# Changing a minibinder against shikimate kinase

Our target is shikimate kinase from an unclassified Candidatus Omnitrophota.

Target sequence: MNRNIILIGFMGAGKTVAANELAKRLKRMVFSTDLLIEQKEGKSIAEIFKVNGEDYFRRQEEAVVADLSKKDNLIIDCGGGVFLNPKNRKSLKKNGLTFYLAASPEVVHQRTRNSRQRPLLNTSDPKKVIKDLLAKREQFYKQADHTIDTDGKTNEQVCNEIEEILSHG

Starting binder: MLSKKEKKEEKKALKEAKKLLKEKKYAEAKLIAQELIFKFGDKGSPEVDEVYDEVIKASNEYDNPEMRKVKRKLYFKLYDKYIKKN

Computed backbone of the complex, before any changes:
């Protein structure tokens, strides 16, 4: 039985790119919490927030996390809000090893500046929004079992660090 | 080693993934590639890894609202198969 590998962090931290590489290396399925919620709702996240509200989205997020946490041997690509909820943190840690992929506000901004699918960044000053959200969220992300600093690293290097940690156990 | 049946399944899936790549149906190709890596990544041909890498690169490079809609529809098939089914 292999514990789940759980990737957490802000948008633009490289979670999805790392998840796909780890899937290849470890021969595991990847599930994205955000994509599963969109699937279940038949709408984009932006639409869910607009129509149903954030509280509704967080309840769907909690349900998806609970479902995934009952399985083993997965790679779970968590949406940026997952780890803010202590119930999700508890569920994910019970059968998984959690990795916070940390990126500076500058790196996040660079990686996300051309994306229109991220409504929180659709503002006149997206760098300030990123910095403020990261500052608010960091205390929760650092509750992960491991932090991987991603600034200045390739995806290969990030995944090597994760695998090294997995080998120690 | 893969069984005779598994080798046939692997070859069929590789062929389909490559076809979908040529047709620029990257969301569909990604679905097949994820299963290829999961089922055959350890014991299959090196081509499984190569096709997976190409599909992931294309899927990330051409990510757009229409493709995300297709990804949403197809992604649930994997969830049903591997998470909800007991």
């Amino acid at each position: 039985m292999n514990r789940n590998i759980i990737l957490i962090g802000f948008m633009g931290a490289g979670k999805t790119v790392a998840a796909n590489e780890l899937a290849k290396r470890l021969k595991r399925m990847v599930f994205s919490t955000d994509l599963l919620i969109e699937q279940k709702e038949g709408k984009s996240i932006a639409e869910i927030f607009k129509v149903n509200g954030e509280d509704y989205f967080r309840r769907q997020e909690e349900a998806v996390v609970a479902d995934l946490s009952k399985k083993d041997n997965l790679i779970i690509d968590c949406g940026g809000g997952v780890f803010l909820n202590p119930k999700n943190r508890k569920s994910l840690k019970k059968n998984g090893l959690t990795f916070y992929l940390a990126a500076s506000p500058e790196v996040v901004h660079q990686r996300t500046r051309n994306s229109r699918q991220r409504p929180l960044l659709n503002t006149s000053d997206p760098k300030k929004v990123i910095k403020d959200l990261l500052a608010k969220r960091e205390q929760f992300y650092k509750q992960a079992d491991h932090t991987i600093d991603t600034d200045g690293k390739t995806n290969e290097q990030v995944c090597n660090e994760i695998e090294e940690i997995l080998s120690h156990g | 080693m893969l069984s005779k049946k598994e080798k046939k399944e692997e070859k069929k899936a590789l062929k389909e993934a490559k076809k979908l790549l040529k047709e620029k149906k990257y969301a569909e190709a990604k679905l097949i590639a994820q299963e290829l890596i999961f089922k055959f990544g350890d014991k299959g041909s090196p081509e499984v890894d190569e096709v997976y890498d190409e599909v992931i690169k294309a899927s990330n490079e051409y990510d757009n609202p229409e493709m995300r809609k297709v990804k949403r529809k197809l992604y649930f098939k994997l969830y049903d198969k591997y998470i909800k089914k007991n």

Every structure and outcome here is a computer prediction, with no lab measurement behind it.

## 1. Y52H, R68E and K84H

We begin with Y52H, R68E and K84H in the binder. Y52 hydrogen-bonds to the target's N20 backbone and rests against K24, R68 hydrogen-bonds to Q117, and K84 pairs with D67.

Per the model, these changes probably lower affinity sharply. The mutant has no reliable placement, and we can't single out a cause. The starting design remains our parent, the best so far.

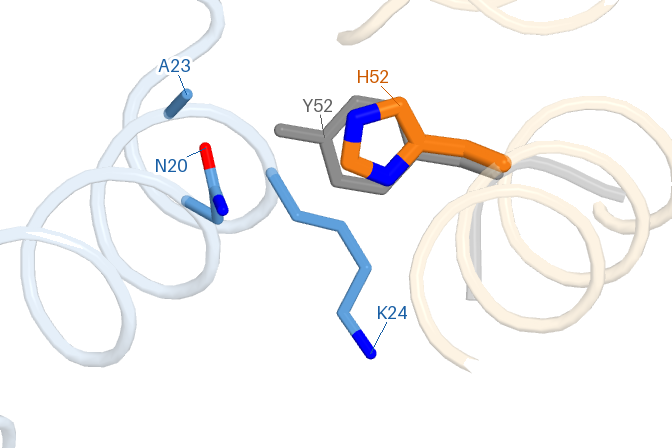
Y52H laid onto the parent's pose near N20, A23 and K24, with the old side chain gray, the new one orange and target residues blue. These views use one predicted model apiece and draw its polar contacts as dashes; only those that persist from model to model count as bonds in the text.

## 2. K30Y and K71G

The binder's K30 grazes the target's N20, while its K71 has no steady partner. We try K30Y and K71G.

With these, the binder is predicted to bind much as before. Y30 gains a hydrogen bond to N20, apparently to little net effect, and G71 stays unengaged. We keep the parent.

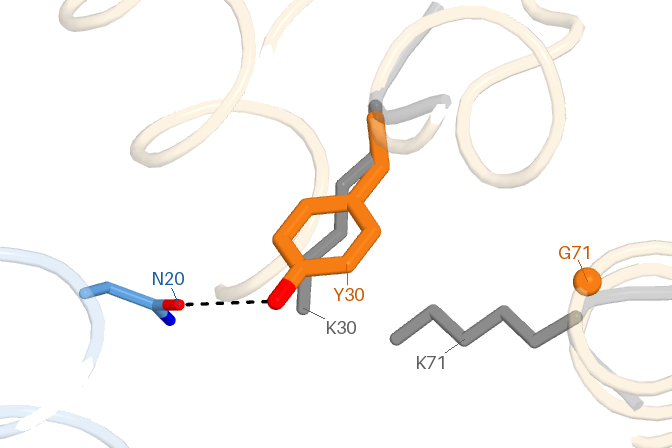
K30Y and K71G, with the target's N20.

## 3. I83Q

Now I83Q, on the binder's fourth helix. The isoleucine nestles among the target's F31, L68, K71 and L74.

Bottom line on I83Q: poorer predicted binding, so we drop it. No dependable pose emerges. Presumably a polar amide suits this largely hydrophobic patch badly.

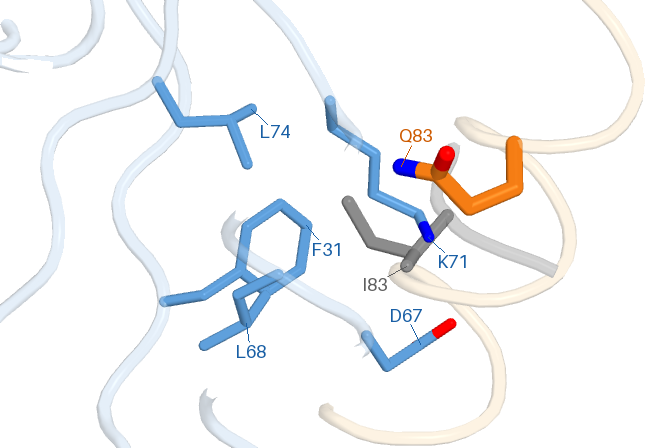
I83Q beside the target's F31, D67, L68, K71 and L74.

## 4. K85D

K85D reverses a charge in the binder's tail, where the lysine makes no lasting target contact.

Per the model, K85D probably boosts affinity. D85 forms a salt bridge with the target's K71, a likely reason, though contacts along the fourth helix shift too. This mutant becomes the parent.

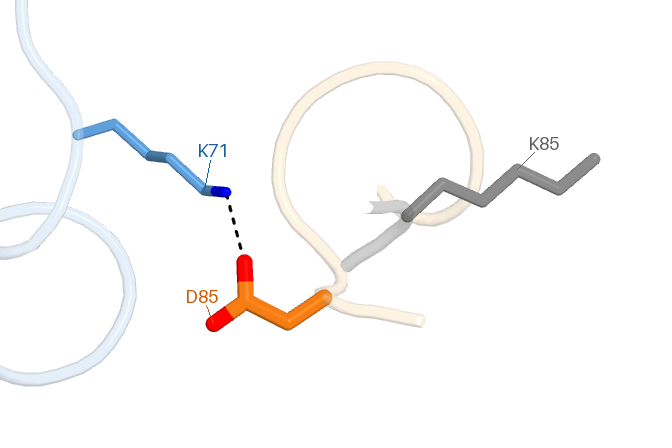
K85D with the target's K71.

## 5. Y52F and L78V

Next come Y52F and L78V. The binder's Y52 meets the target's N20 and K24, and L78 lies against M29 and F31.

With this pair, the binder is expected to bind far less avidly, and we discard it. The model cannot place it with confidence. We have removed a hydroxyl and shortened a hydrophobic side chain, and either could matter.

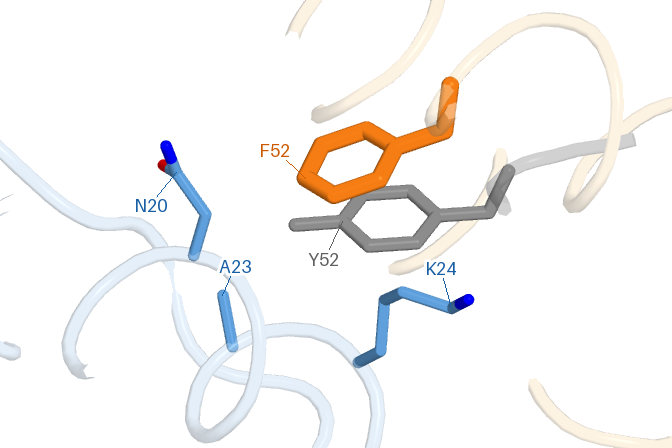
Y52F near the target's N20, A23 and K24.

## 6. F38G and F76Y

Here we make F38G and F76Y. The binder's F38 leans on the target's R28 and M29, and F76 on Q39.

Bottom line: improved predicted binding, and a new parent. G38 only skims the target, while Y76 still touches Q39. Elsewhere, the binder's I37 reaches A23, and Y52 settles against N20. Perhaps losing a bulky ring lets these helices seat better, but we can't separate the two changes.

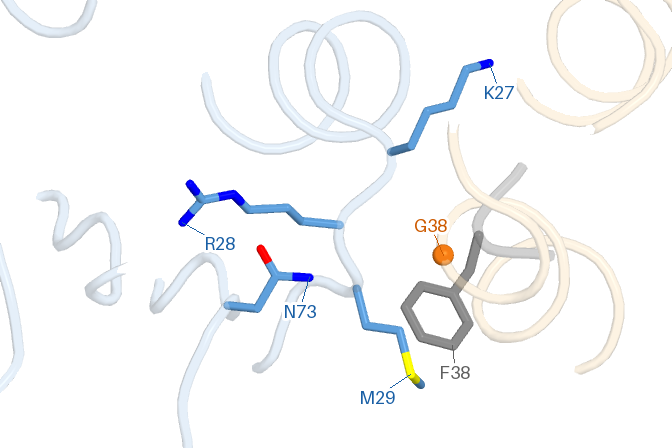
F38G near the target's K27, R28, M29 and N73.

## 7. Y52F

Now take Y52F alone. The binder's tyrosine hydrogen-bonds to the target's N20 and lies across N20, A23 and K24.

Per the model, Y52F probably cuts affinity steeply, so the parent stays. There is no trustworthy pose. Only the hydroxyl is gone, suggesting that this site wants it on the ring. Histidine, tried earlier, lacks it too.

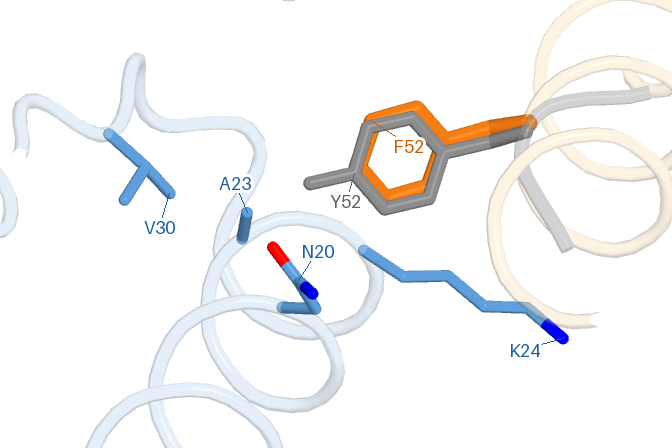
Y52F with the target's N20, A23, K24 and V30.

## 8. Y79K

We turn to Y79K. The binder's Y79 touches the target's L36 and D67, and hydrogen-bonds to the latter.

With Y79K, the binder is predicted to bind much less avidly, and we set it aside. Its placement becomes uncertain. Lysine could in principle pair with D67, but a flexible chain probably cannot replace the ring's broad surface.

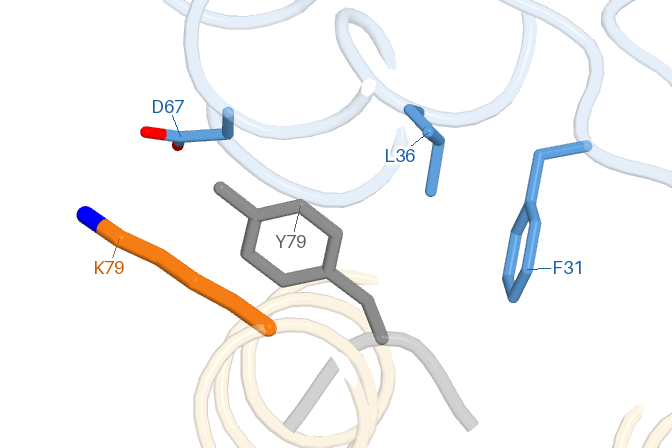
Y79K beside the target's F31, L36 and D67.

## 9. I56R and I83K

I56R and I83K add two positive charges to the binder. I56 contacts the target's N20, and I83 sits among F31, D67, L68, K71 and L74.

Bottom line: far poorer predicted binding, with no convincing pose and no new parent. Burying lysine there would plausibly be costly, echoing I83Q, though I56R may contribute.

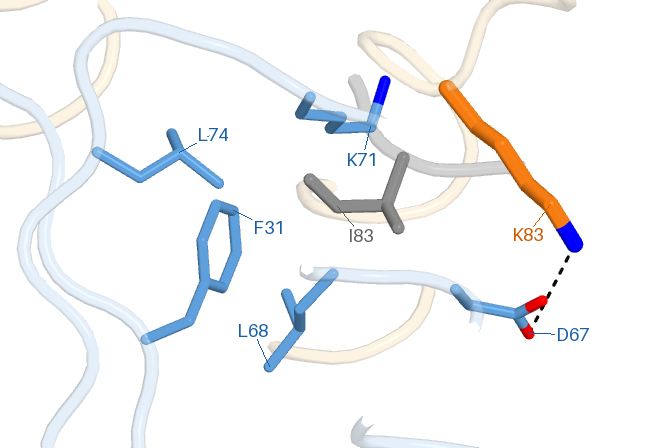
I83K among the target's F31, D67, L68, K71 and L74.

## 10. L78N, Y79Q and Y82D

Consider L78N, Y79Q and Y82D, along the binder's fourth helix. L78 touches the target's M29 and F31, Y79 meets L36 and D67, and Y82 rests on M29.

Per the model, this trio probably weakens affinity greatly, so we leave it behind. No binding position is clearly supported. Together, these smaller, polar side chains likely strip away the helix's hydrophobic face.

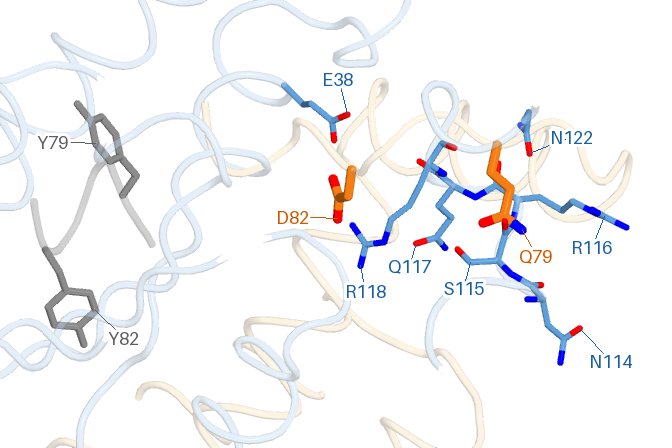
Y79Q and Y82D laid onto the parent's pose, with the target's E38, N114 through R118, and N122.

## 11. Y62N and R72K

Next are Y62N and R72K. The binder's Y62 has no steady target partner, while R72 contacts the target's E38, Q39 and K43.

With both changes, the binder is predicted to bind more avidly, and we adopt them. N62 remains unengaged, and K72 merely brushes the target's K40. The binder's Q34 gains a hydrogen bond to the V30 backbone, but Y52 loses its bond to N20, so that bond cannot be the whole story of the tyrosine. The contacts don't clearly explain this gain.

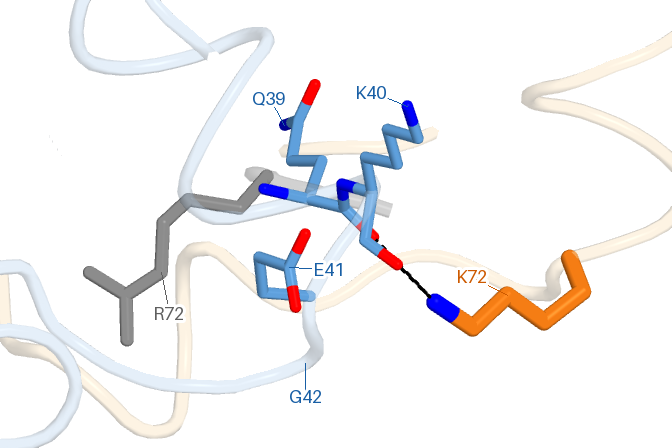
R72K near the target's Q39, K40, E41 and G42, with the old binder laid onto the new pose.

## 12. Q34N and I37Y

On the binder's second helix, we try Q34N and I37Y. Q34 hydrogen-bonds to the target's V30 backbone, and I37 fits against A23, K24 and K27.

Bottom line: much poorer predicted binding, so the parent stands. N34 keeps the bond, and Y37 even reaches the target's R28, but the binder's D42, P65 and R68 lose contacts. The larger ring may be shifting the whole binder.

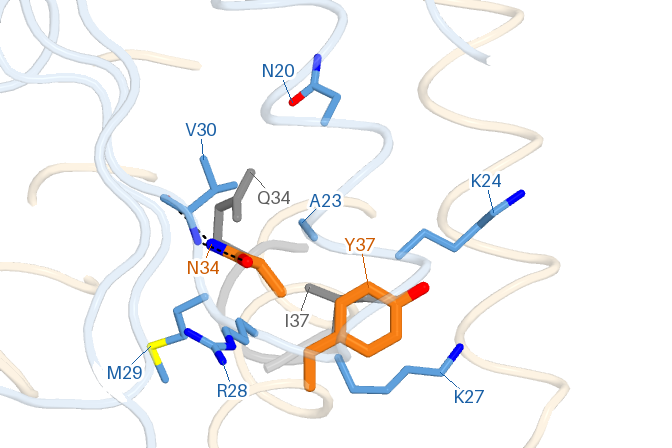
I37Y and Q34N with the target's N20, A23, K24 and K27 through V30.

## 13. Q34N, D42K and G44S

This mutant combines Q34N, D42K and G44S. The binder's Q34 holds the target's V30, D42 touches K27, and G44 has no stable contact.

Per the model, these changes probably boost affinity, and all three carry forward. N34 keeps the backbone bond and adds contact with the target's M29, while K42 and S44 just graze K27. The binder's Y52 regains its bond to N20. We can't assign credit, but N34 seems tolerated, which casts suspicion on I37Y in the previous mutant.

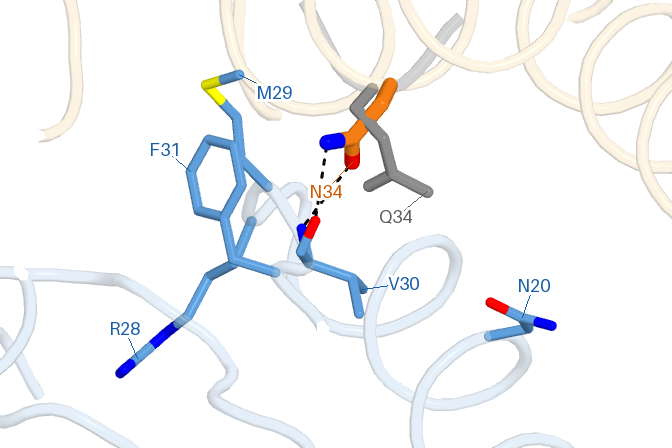
Q34N with the target's N20 and R28 through F31.

## 14. P46D and Y75Q

Now P46D and Y75Q. The binder's P46 has no regular partner. Y75 lies against the target's L36, Q39 and K40, hydrogen-bonding to the L36 backbone.

With these, the binder is expected to bind far less avidly, so we keep the parent. D46 finds no partner either, while Q75 shifts toward the target's F31 and S32, leaving Q39 and K40. Losing the ring is a plausible cause, though replacing proline could also disturb the third helix.

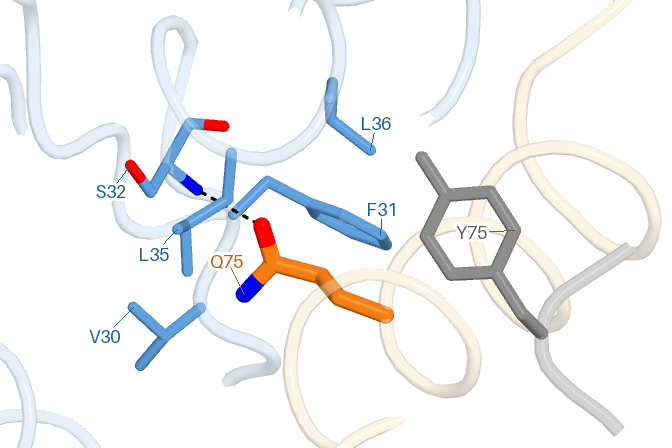
Y75Q near the target's V30, F31, S32, L35 and L36, with the old binder laid onto the new pose.

## 15. I37Y and D53S

We pair I37Y with D53S. The binder's I37 meets the target's A23, K24 and K27, and D53 forms a salt bridge with K24.

Bottom line: far poorer predicted binding, and we pass on it. Y37 again reaches the target's R28, while S53 offers K24 only a hydrogen bond. Crowding and the lost charge pair may both hurt.

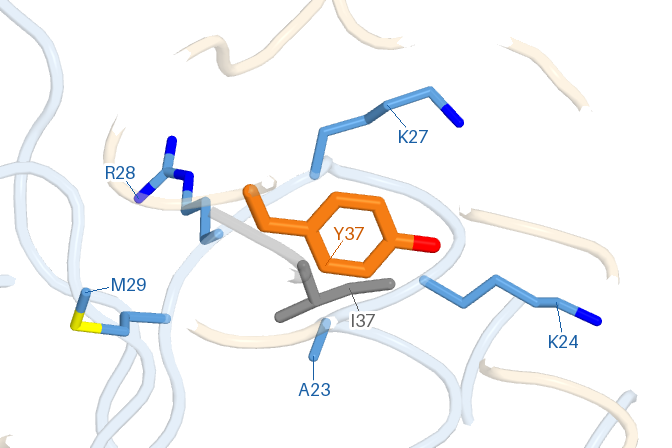
I37Y beside the target's A23, K24, K27, R28 and M29.

## 16. Y52F, Y75Q and D85N

Here are Y52F, Y75Q and D85N. The binder's Y52 hydrogen-bonds to the target's N20, and Y75 to the L36 backbone. D85 now pairs with K70, close to the like-charged D67.

Per the model, this combination probably lowers affinity drastically, leaving no credible pose. Y52F was damaging alone, so we learn little about its companions. The parent stays.

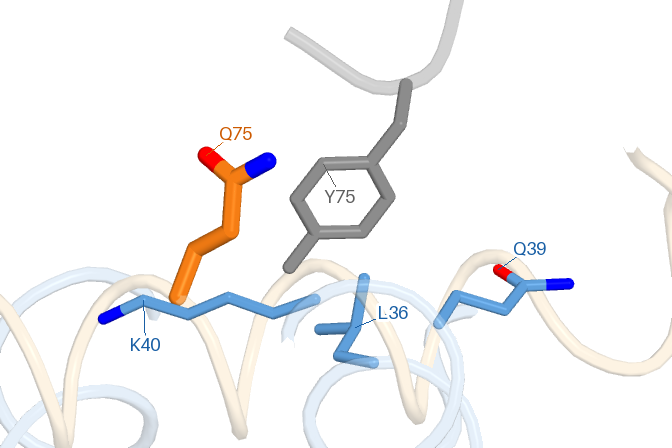
Y75Q laid onto the parent's pose near the target's L36, Q39 and K40.

## 17. K30Y, D63E and K84R

Take K30Y, D63E and K84R. The binder's K30 and D63 lightly touch the target's L35 and Q117 respectively, and K84 makes a backbone hydrogen bond with K71.

With these changes, the binder is predicted to bind much less avidly, and we discard them. Y30 grazes the target's N20, E63 and R84 have no steady partners, and the binder's N34 loses its packing against M29 and V30. Such mild substitutions leave the size of the drop unexplained.

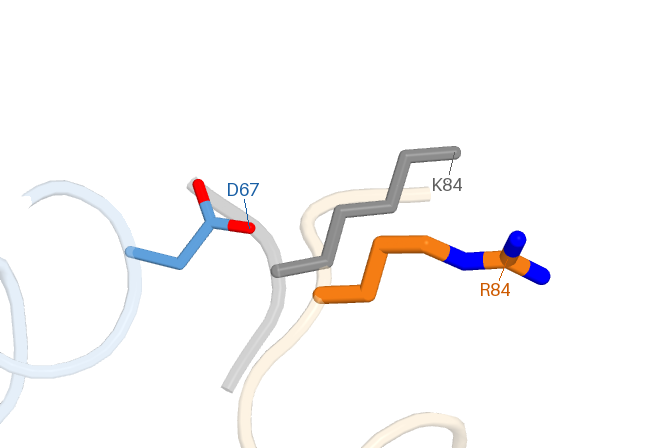
K84R with the target's D67.

## What this target wants

Our best design is mutant 13, predicted to bind far better than the start. It carries Q34N, F38G, D42K, G44S, Y62N, R72K, F76Y and K85D.

Final sequence: MLSKKEKKEEKKALKEAKKLLKEKKYAEAKLIANELIGKFGKKSSPEVDEVYDEVIKASNENDNPEMRKVKKKLYYKLYDKYIKDN

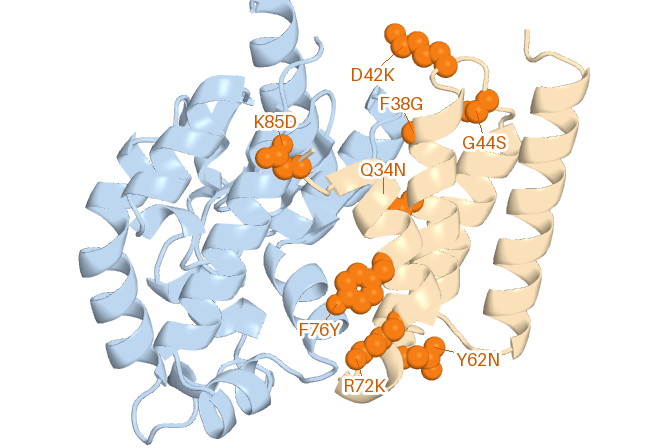
The final complex, with the target pale blue, the binder pale orange and the changed side chains as orange spheres.

The predictions favor a binder that covers two regions. At the target's N20 to K27 helix, they favor tyrosine at binder position 52, compact hydrophobic I37, and acidic D49 and D53 facing the lysines. Nearby, the binder's N34 hydrogen-bonds to the target's V30 backbone.

Across the target's F31, L36, D67 and L68, they favor a hydrophobic and aromatic face, with tyrosines at binder positions 75, 79 and 82 and isoleucine at 83. An acidic residue at 85 suits the target's neighboring K70 and K71.

The single changes argue most clearly against removing the binder's Y52 hydroxyl, putting lysine at 79, or making 83 polar. The combined changes also caution against a bulky ring at 37 and glutamine at 75, even when these pick up new contacts.